Student: The target is the septation regulator SpoVG from Eubacteriales: MTITDIKIRKLIDEGKVRAVVSVTFDDSLVCHDIRVIAGEQREFIATPSRRTSDGTFIDIVHPINSAFRTFLEESVLKAYHEELDRRSQQQAPGE

The starting design is a 75-residue minibinder: SPYLERQLARARRERNRQEARYQDPHREFDRLEEEAAETGASRRLKRRVRRAEDRMYNALEKYRDADQAVMKAEQ

Predicted complex (target, then binder):
Amino acid sequence: MTITDIKIRKLIDEGKVRAVVSVTFDDSLVCHDIRVIAGEQREFIATPSRRTSDGTFIDIVHPINSAFRTFLEESVLKAYHEELDRRSQQQAPGE
Amino acid sequence: SPYLERQLARARRERNRQEARYQDPHREFDRLEEEAAETGASRRLKRRVRRAEDRMYNALEKYRDADQAVMKAEQ
Repeated sequence: MTITDIKIRKLIDEGKVRAVVSVTFDDSLVCHDIRVIAGEQREFIATPSRRTSDGTFIDIVHPINSAFRTFLEESVLKAYHEELDRRSQQQAPGE
Repeated sequence: SPYLERQLARARRERNRQEARYQDPHREFDRLEEEAAETGASRRLKRRVRRAEDRMYNALEKYRDADQAVMKAEQ
């Protein structure tokens, strides 16, 4: 399974949520509402979750092995930082 | 290996503990966010929502790390 597109839908500059992202897999499946989170130890991603009828929350789209979780997370974080860099270059130093 | 089996069992217990600990912060954040949407949140309520969100994502970070440790141990 490959990642064929990553779209930064929103950049958020306060709080723990820093971006809302869509990821397309194999040009065939898109997952919306993946979030970049400023964690206490590092940046990480949160995948979409839903509240079940018994009141617990489950992930509705998520990696099921460590290699793919790492690959997905690194790919999203790279795209996020590239978007931050691109926007900072559009703002002249000393604004 | 009995050593590896014990390590996997310990990792699974920790993942289950962190998953359980994540549930209440998530519920609290959802409840406060819903209240804010219904009432046009005051400044005080907005601060409460932000603090609950922080607690939820801190708990999620710990759960994600414990789950990753299980996935690595299962390889």

Where do they meet?

Tutor: The binder's first helix lies against the target strand carrying Phe57. Its second runs past the target's Lys16, the Gly39 to Arg42 loop, Phe44, and the helix bearing Ser66 and Arg69. All structures and outcomes here are computed, with none measured in a laboratory. Each candidate mutates the binder and is compared with the incumbent, the best design so far.

Student: What does Glu61 to Arg do?

Tutor: It brings a large predicted loss. Glu61, on the second helix, hydrogen-bonds to the backbone of target Glu40, Gln41 and Arg42 and forms a salt bridge with Arg42. With arginine, no reliable pose emerges, plausibly because this loop suits a negative hydrogen-bond acceptor.

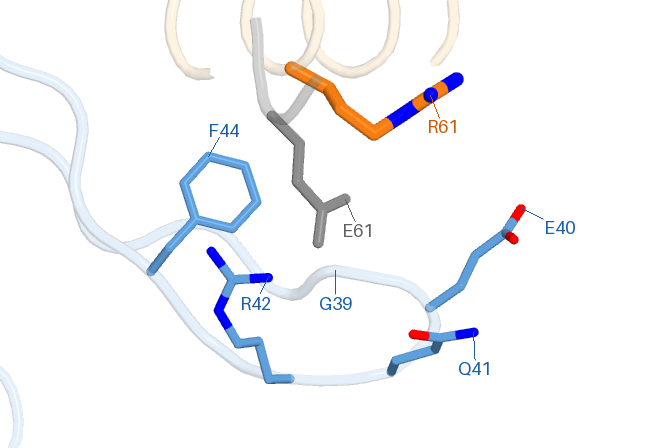
Glu61 to Arg, with the old side chain gray, the new one orange, and target Gly39 to Arg42 and Phe44 blue. The close-ups each come from a single predicted structure, whose polar contacts are dashed; a bond that most other predictions lack is treated as absent in the text.

Student: And Gln68 to Ala?

Tutor: It ranks about level, so the incumbent stays. This second-helix glutamine touches target Ser66 and hydrogen-bonds to Thr70, while alanine rests against Arg69 instead. That hydrogen bond seems dispensable.

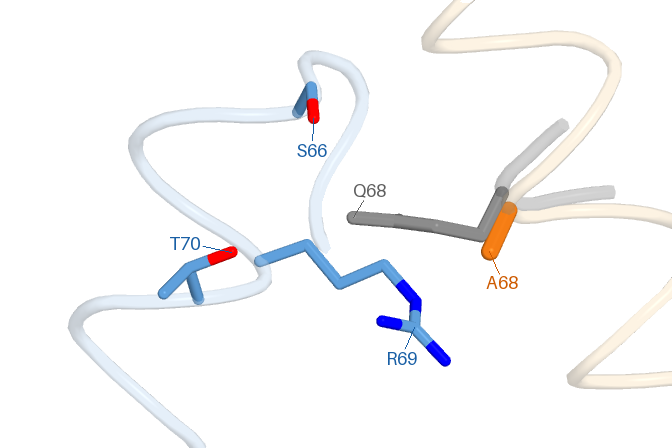
Gln68 to Ala, beside target Ser66, Arg69 and Thr70.

Student: What about Glu53 to Asp?

Tutor: The calculation strongly disfavors it. Glu53, on the second helix, only grazes target Val17, yet shortening it leaves the binder without a dependable placement. The contacts don't explain this.

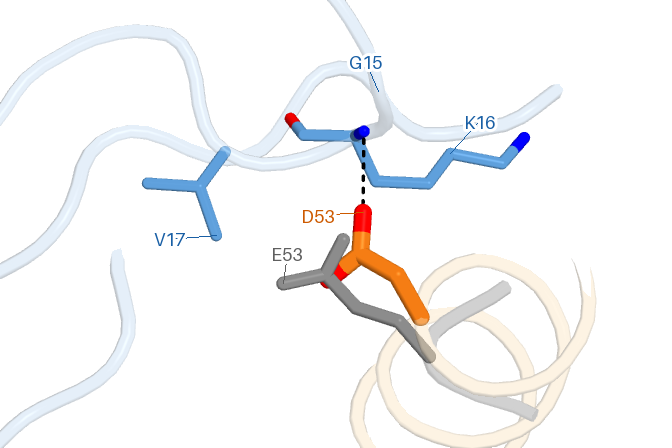
Glu53 to Asp, near target Gly15, Lys16 and Val17.

Student: How does Glu61 to Leu fare?

Tutor: It ranks worse. Leucine lies against target Arg42 and Phe44, but a hydrocarbon side chain cannot supply the loop hydrogen bonds or salt bridge, which probably accounts for the loss. Among other shifts, binder Glu53 gains a hydrogen bond to target Lys16 while binder Asn58 loses one.

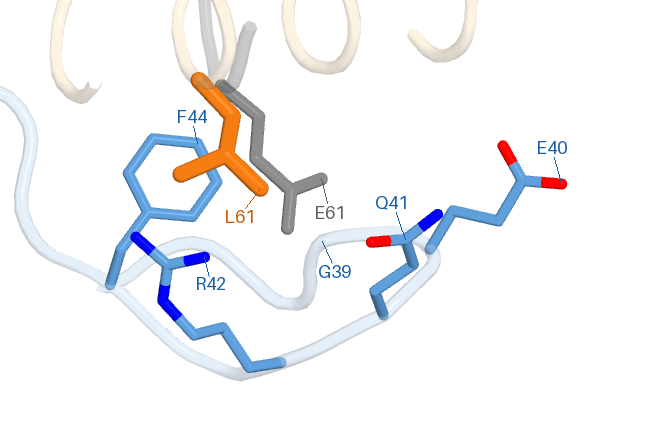
Glu61 to Leu, with target Gly39 to Arg42 and Phe44.

Student: Leu45 to Met?

Tutor: The prediction is essentially unchanged, and leucine stays. Neither side chain makes lasting contact with the target from this part of the second helix.

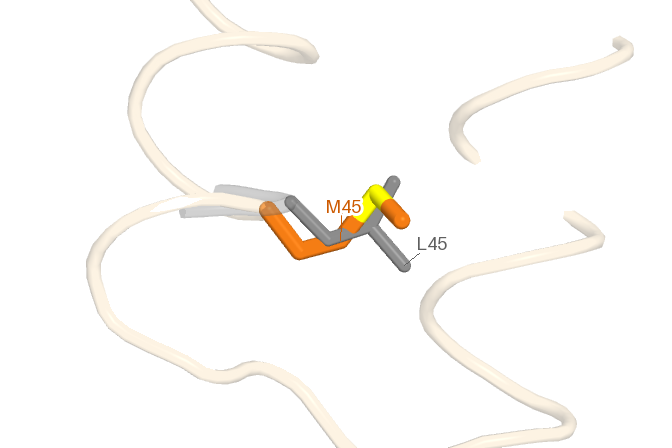
Leu45 to Met, with no target residue close enough to draw.

Student: What happens with Gln68 to Met?

Tutor: That is a predicted gain, and it becomes the incumbent. Methionine gives up the hydrogen bond to target Thr70 but reaches both Ser66 and Arg69. Its long, flexible, nonpolar chain may fit that helix surface better.

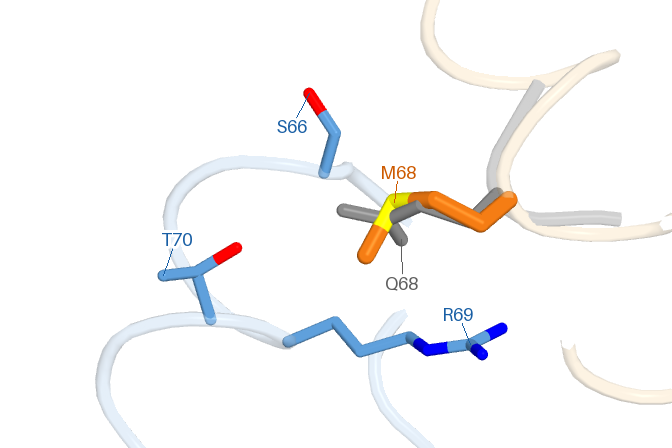
Gln68 to Met, beside target Ser66, Arg69 and Thr70.

Student: And Glu61 to Lys?

Tutor: It is computed to be highly unfavorable. The carboxylate that holds the target loop is gone, and the pose becomes uncertain. As with arginine, a positive charge facing target Arg42 is a likely problem.

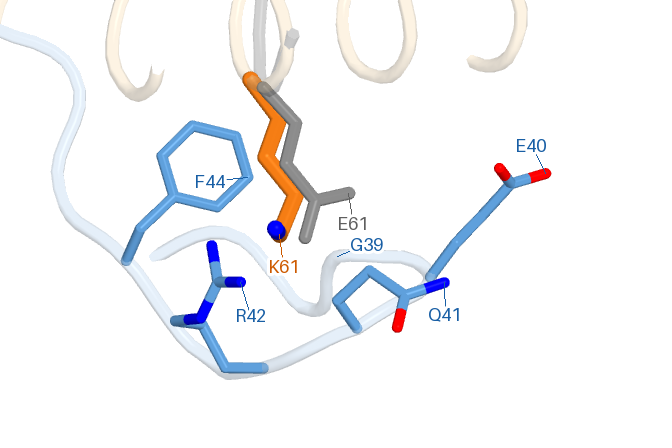
Glu61 to Lys, overlaid on the earlier design's pose, with target Gly39 to Arg42 and Phe44.

Student: What about Asp30 to Trp together with Arg64 to Glu?

Tutor: The pair ranks far worse. On the first helix, Asp30 touches target Phe57, whereas tryptophan finds no stable partner. On the second, Glu64 keeps the backbone hydrogen bond to target Arg69 but loses arginine's packing there. Binder Glu61 also loses its salt bridge. Either mutation, or both, could be responsible.

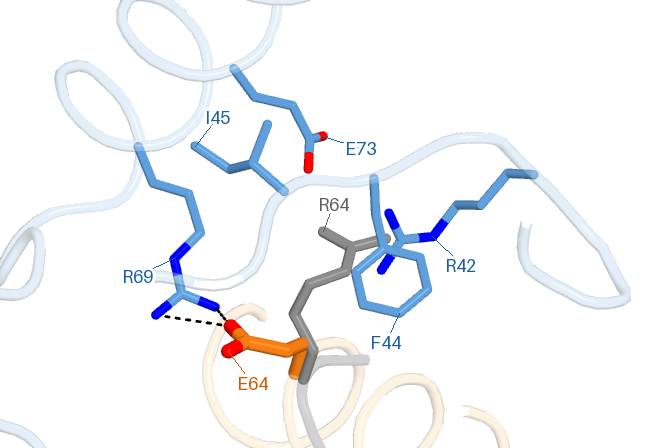
Arg64 to Glu, among target Arg42, Phe44, Ile45, Arg69 and Glu73.

Student: Glu61 to Asp?

Tutor: It is expected to hurt. Aspartate retains the salt bridge to target Arg42 and the contact with Phe44, but loses the hydrogen bonds to the loop backbone. Charge alone appears insufficient: glutamate's extra methylene probably provides the necessary reach.

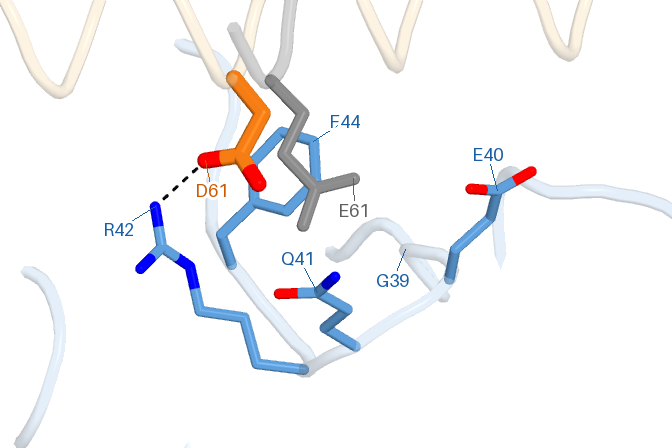
Glu61 to Asp, facing target Gly39 to Arg42 and Phe44.

Student: How does His26 to Arg fare?

Tutor: The calculation favors it, so it joins Met68 in the incumbent. This first-helix position still rests on target Phe57, and the longer arginine adds a hydrogen bond to Ser49, a plausible source of the gain. Binder Arg64 also picks up a hydrogen bond to the backbone of target Ile45.

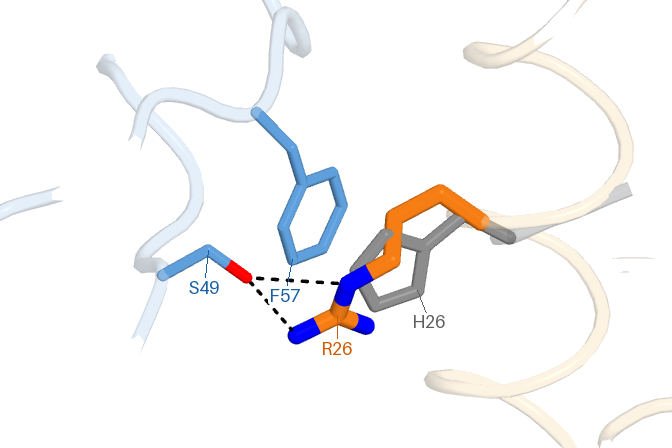
His26 to Arg, beside target Ser49 and Phe57.

Student: And Arg26 to Pro with Leu60 to Glu?

Tutor: Together they give a large predicted loss, with no trustworthy pose. Arg26 engages target Ser49 and Phe57, and Leu60, on the second helix, covers target Phe44. Proline can disrupt a helix, and glutamate puts charge against a nonpolar ring, but their effects cannot be separated here.

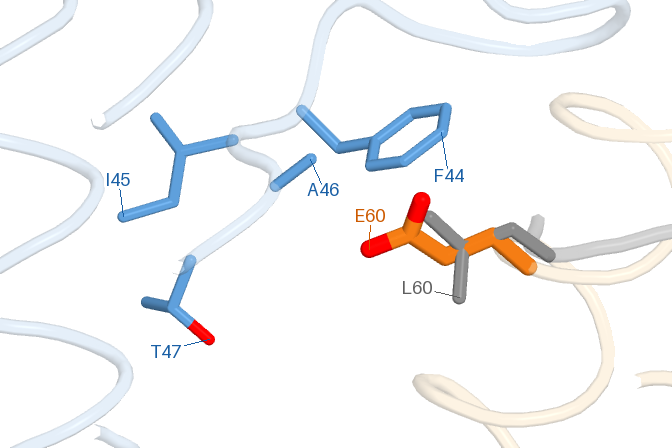
Leu60 to Glu, near target Phe44, Ile45, Ala46 and Thr47.

Student: What about Leu60 to Phe with Glu61 to Asp?

Tutor: This candidate ranks far worse. Phenylalanine touches target Ala46 as well as Phe44, but aspartate again misses the loop backbone, and binder Arg64 loses its bond to target Ile45. Aspartate alone is disfavored in an earlier incumbent, while phenylalanine's own effect remains unknown.

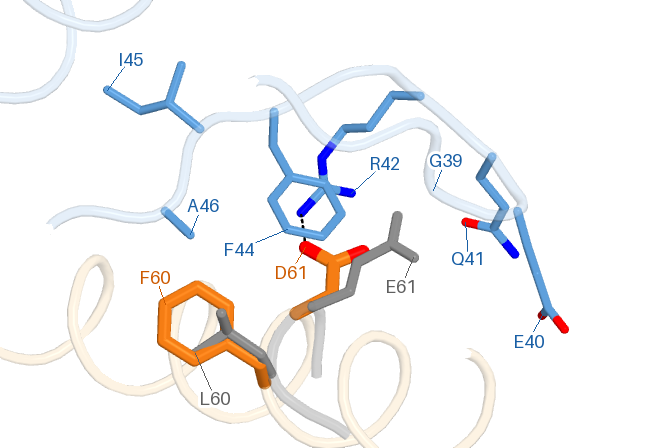
Leu60 to Phe and Glu61 to Asp, with target Gly39 to Arg42 and Phe44 to Ala46.

Student: Pro25 to Leu with Glu34 to Lys?

Tutor: The pair is computed to be favorable, and both enter the incumbent. Neither first-helix position holds a contact with the target before or after, though binder Arg27 now nestles against target Gly55. Replacing proline might steady the helix, but neither mutation can be credited alone.

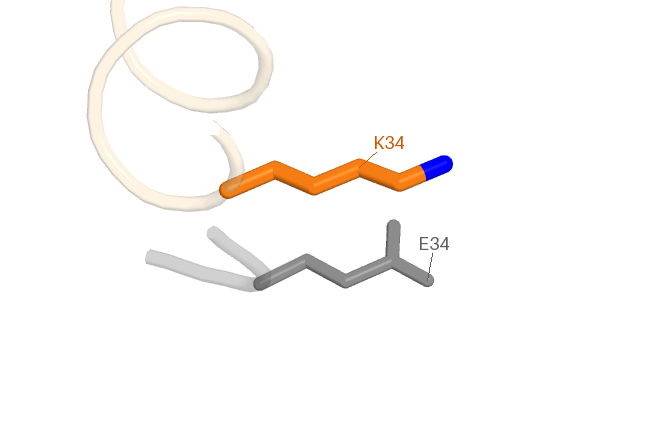
Glu34 to Lys, with no target residue near enough to show.

Student: What do Asp30 to Glu and Asp54 to Glu do together?

Tutor: They are computed to be about neutral and are not kept. Position 30 still meets target Phe57, and position 54, on the second helix, still meets target Lys16. The longer side chains preserve both charge and partners.

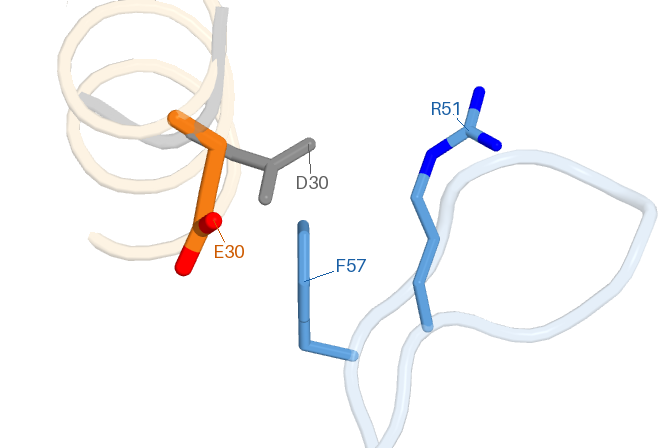
Asp30 to Glu, near target Arg51 and Phe57.

Student: And Glu61 to Tyr?

Tutor: It is expected to hurt badly. Tyrosine lies against target Arg42 and Phe44 and hydrogen-bonds to Arg42, but glutamate's backbone bonds and salt bridge disappear. Binder Asp65 loses its bridge to that arginine too. A bulky neutral ring seems a poor substitute for the carboxylate.

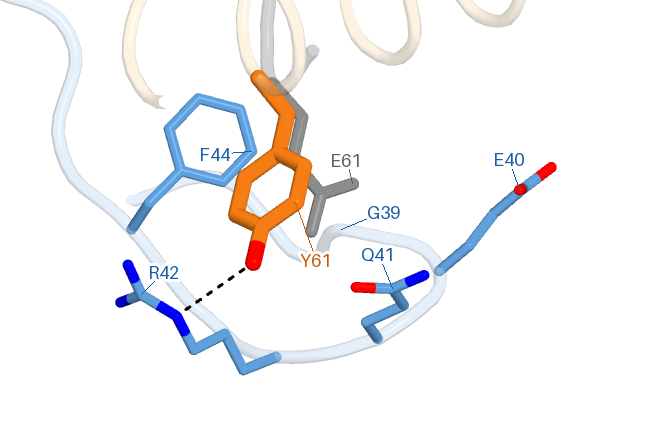
Glu61 to Tyr, beside target Gly39 to Arg42 and Phe44.

Student: What about Asp30 to Glu with Lys72 to Phe?

Tutor: That is a predicted loss. Position 30 stays on target Phe57. Lys72, on the second helix, only brushes target Ser66, and phenylalanine makes no persistent contact. Binder Arg27 loses packing against target Gly55 and Phe57, and binder Arg64 its bond to target Ile45. The cost may be indirect, and neither mutation is isolated.

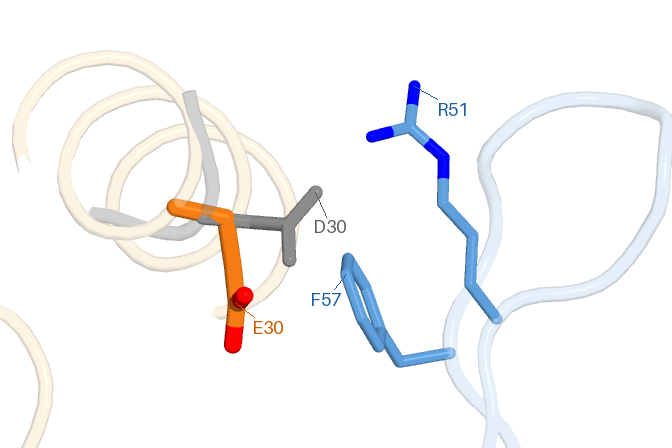
Asp30 to Glu, with target Arg51 and Phe57.

Student: Met71 to Thr?

Tutor: The calculation disfavors it. Near the end of the second helix, methionine spans target Ile64, Asn65 and Ser66, while the short, branched threonine reaches only Ser66. Binder Arg64 also loses packing on target Phe44 and Arg69. New salt bridges elsewhere apparently don't compensate.

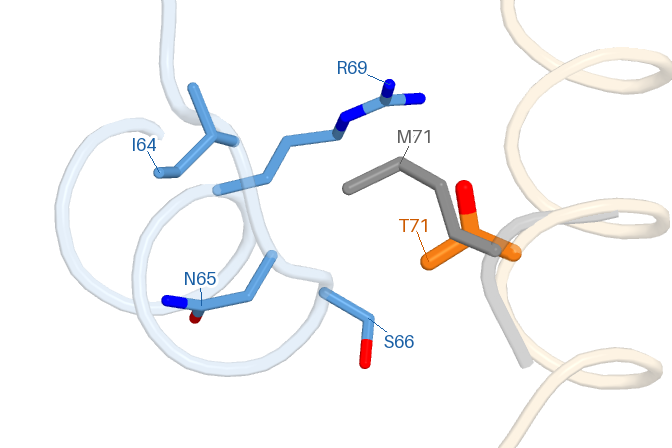
Met71 to Thr, among target Ile64, Asn65, Ser66 and Arg69.

Student: How does Met68 to Phe fare?

Tutor: It ranks about the same, so methionine stays. Both cover target Ser66 and Arg69, suggesting that this patch accepts more than one large nonpolar shape.

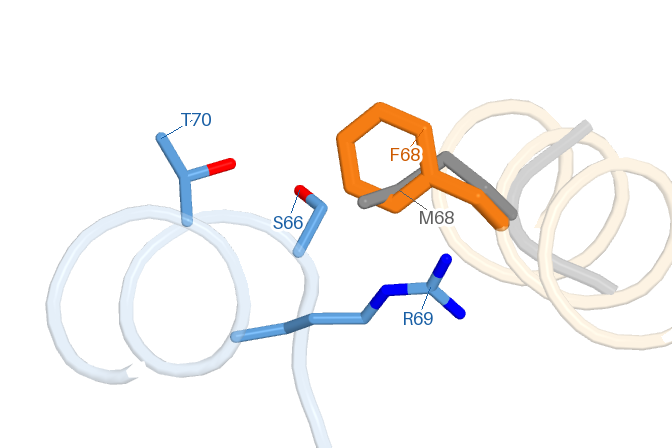
Met68 to Phe, beside target Ser66, Arg69 and Thr70.

Student: Which design is best overall?

Tutor: The incumbent carrying Pro25 to Leu, His26 to Arg, Glu34 to Lys and Gln68 to Met. It ranks far better than the start, and its interface is predicted with confidence. Its sequence is: SPYLERQLARARRERNRQEARYQDLRREFDRLEKEAAETGASRRLKRRVRRAEDRMYNALEKYRDADMAVMKAEQ

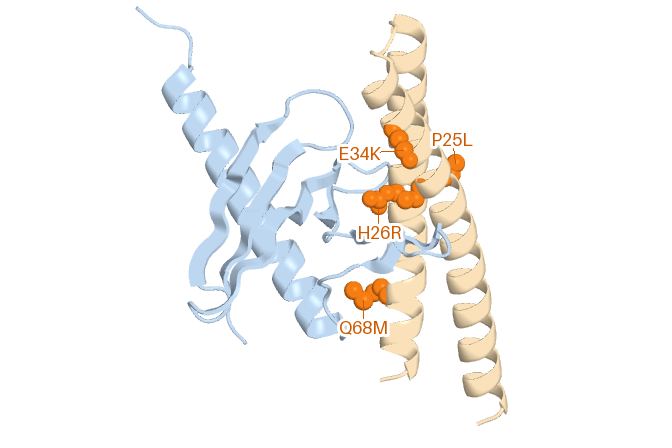
The final complex, with the target pale blue, the binder pale orange, and side chains that differ from the start as orange spheres.

Student: So what does this target want from a binder?

Tutor: The predictions favor glutamate at binder position 61, with the charge to pair with target Arg42 and the length to reach the loop backbone. They favor methionine or phenylalanine at 68 and methionine over threonine at 71, against the target surface around Ser66, and arginine at 26 for target Ser49 and Phe57. Binder Leu25 and Lys34 are favored as a pair, without direct contact.

The best design also keeps Asp30 on target Phe57, and Leu60 and Arg64 on target Phe44, though the evidence for these comes only from paired mutations. The predictions argue against shortening binder Glu53, despite its slight contact, and most consistently against replacing Glu61, especially with a positive side chain or tyrosine.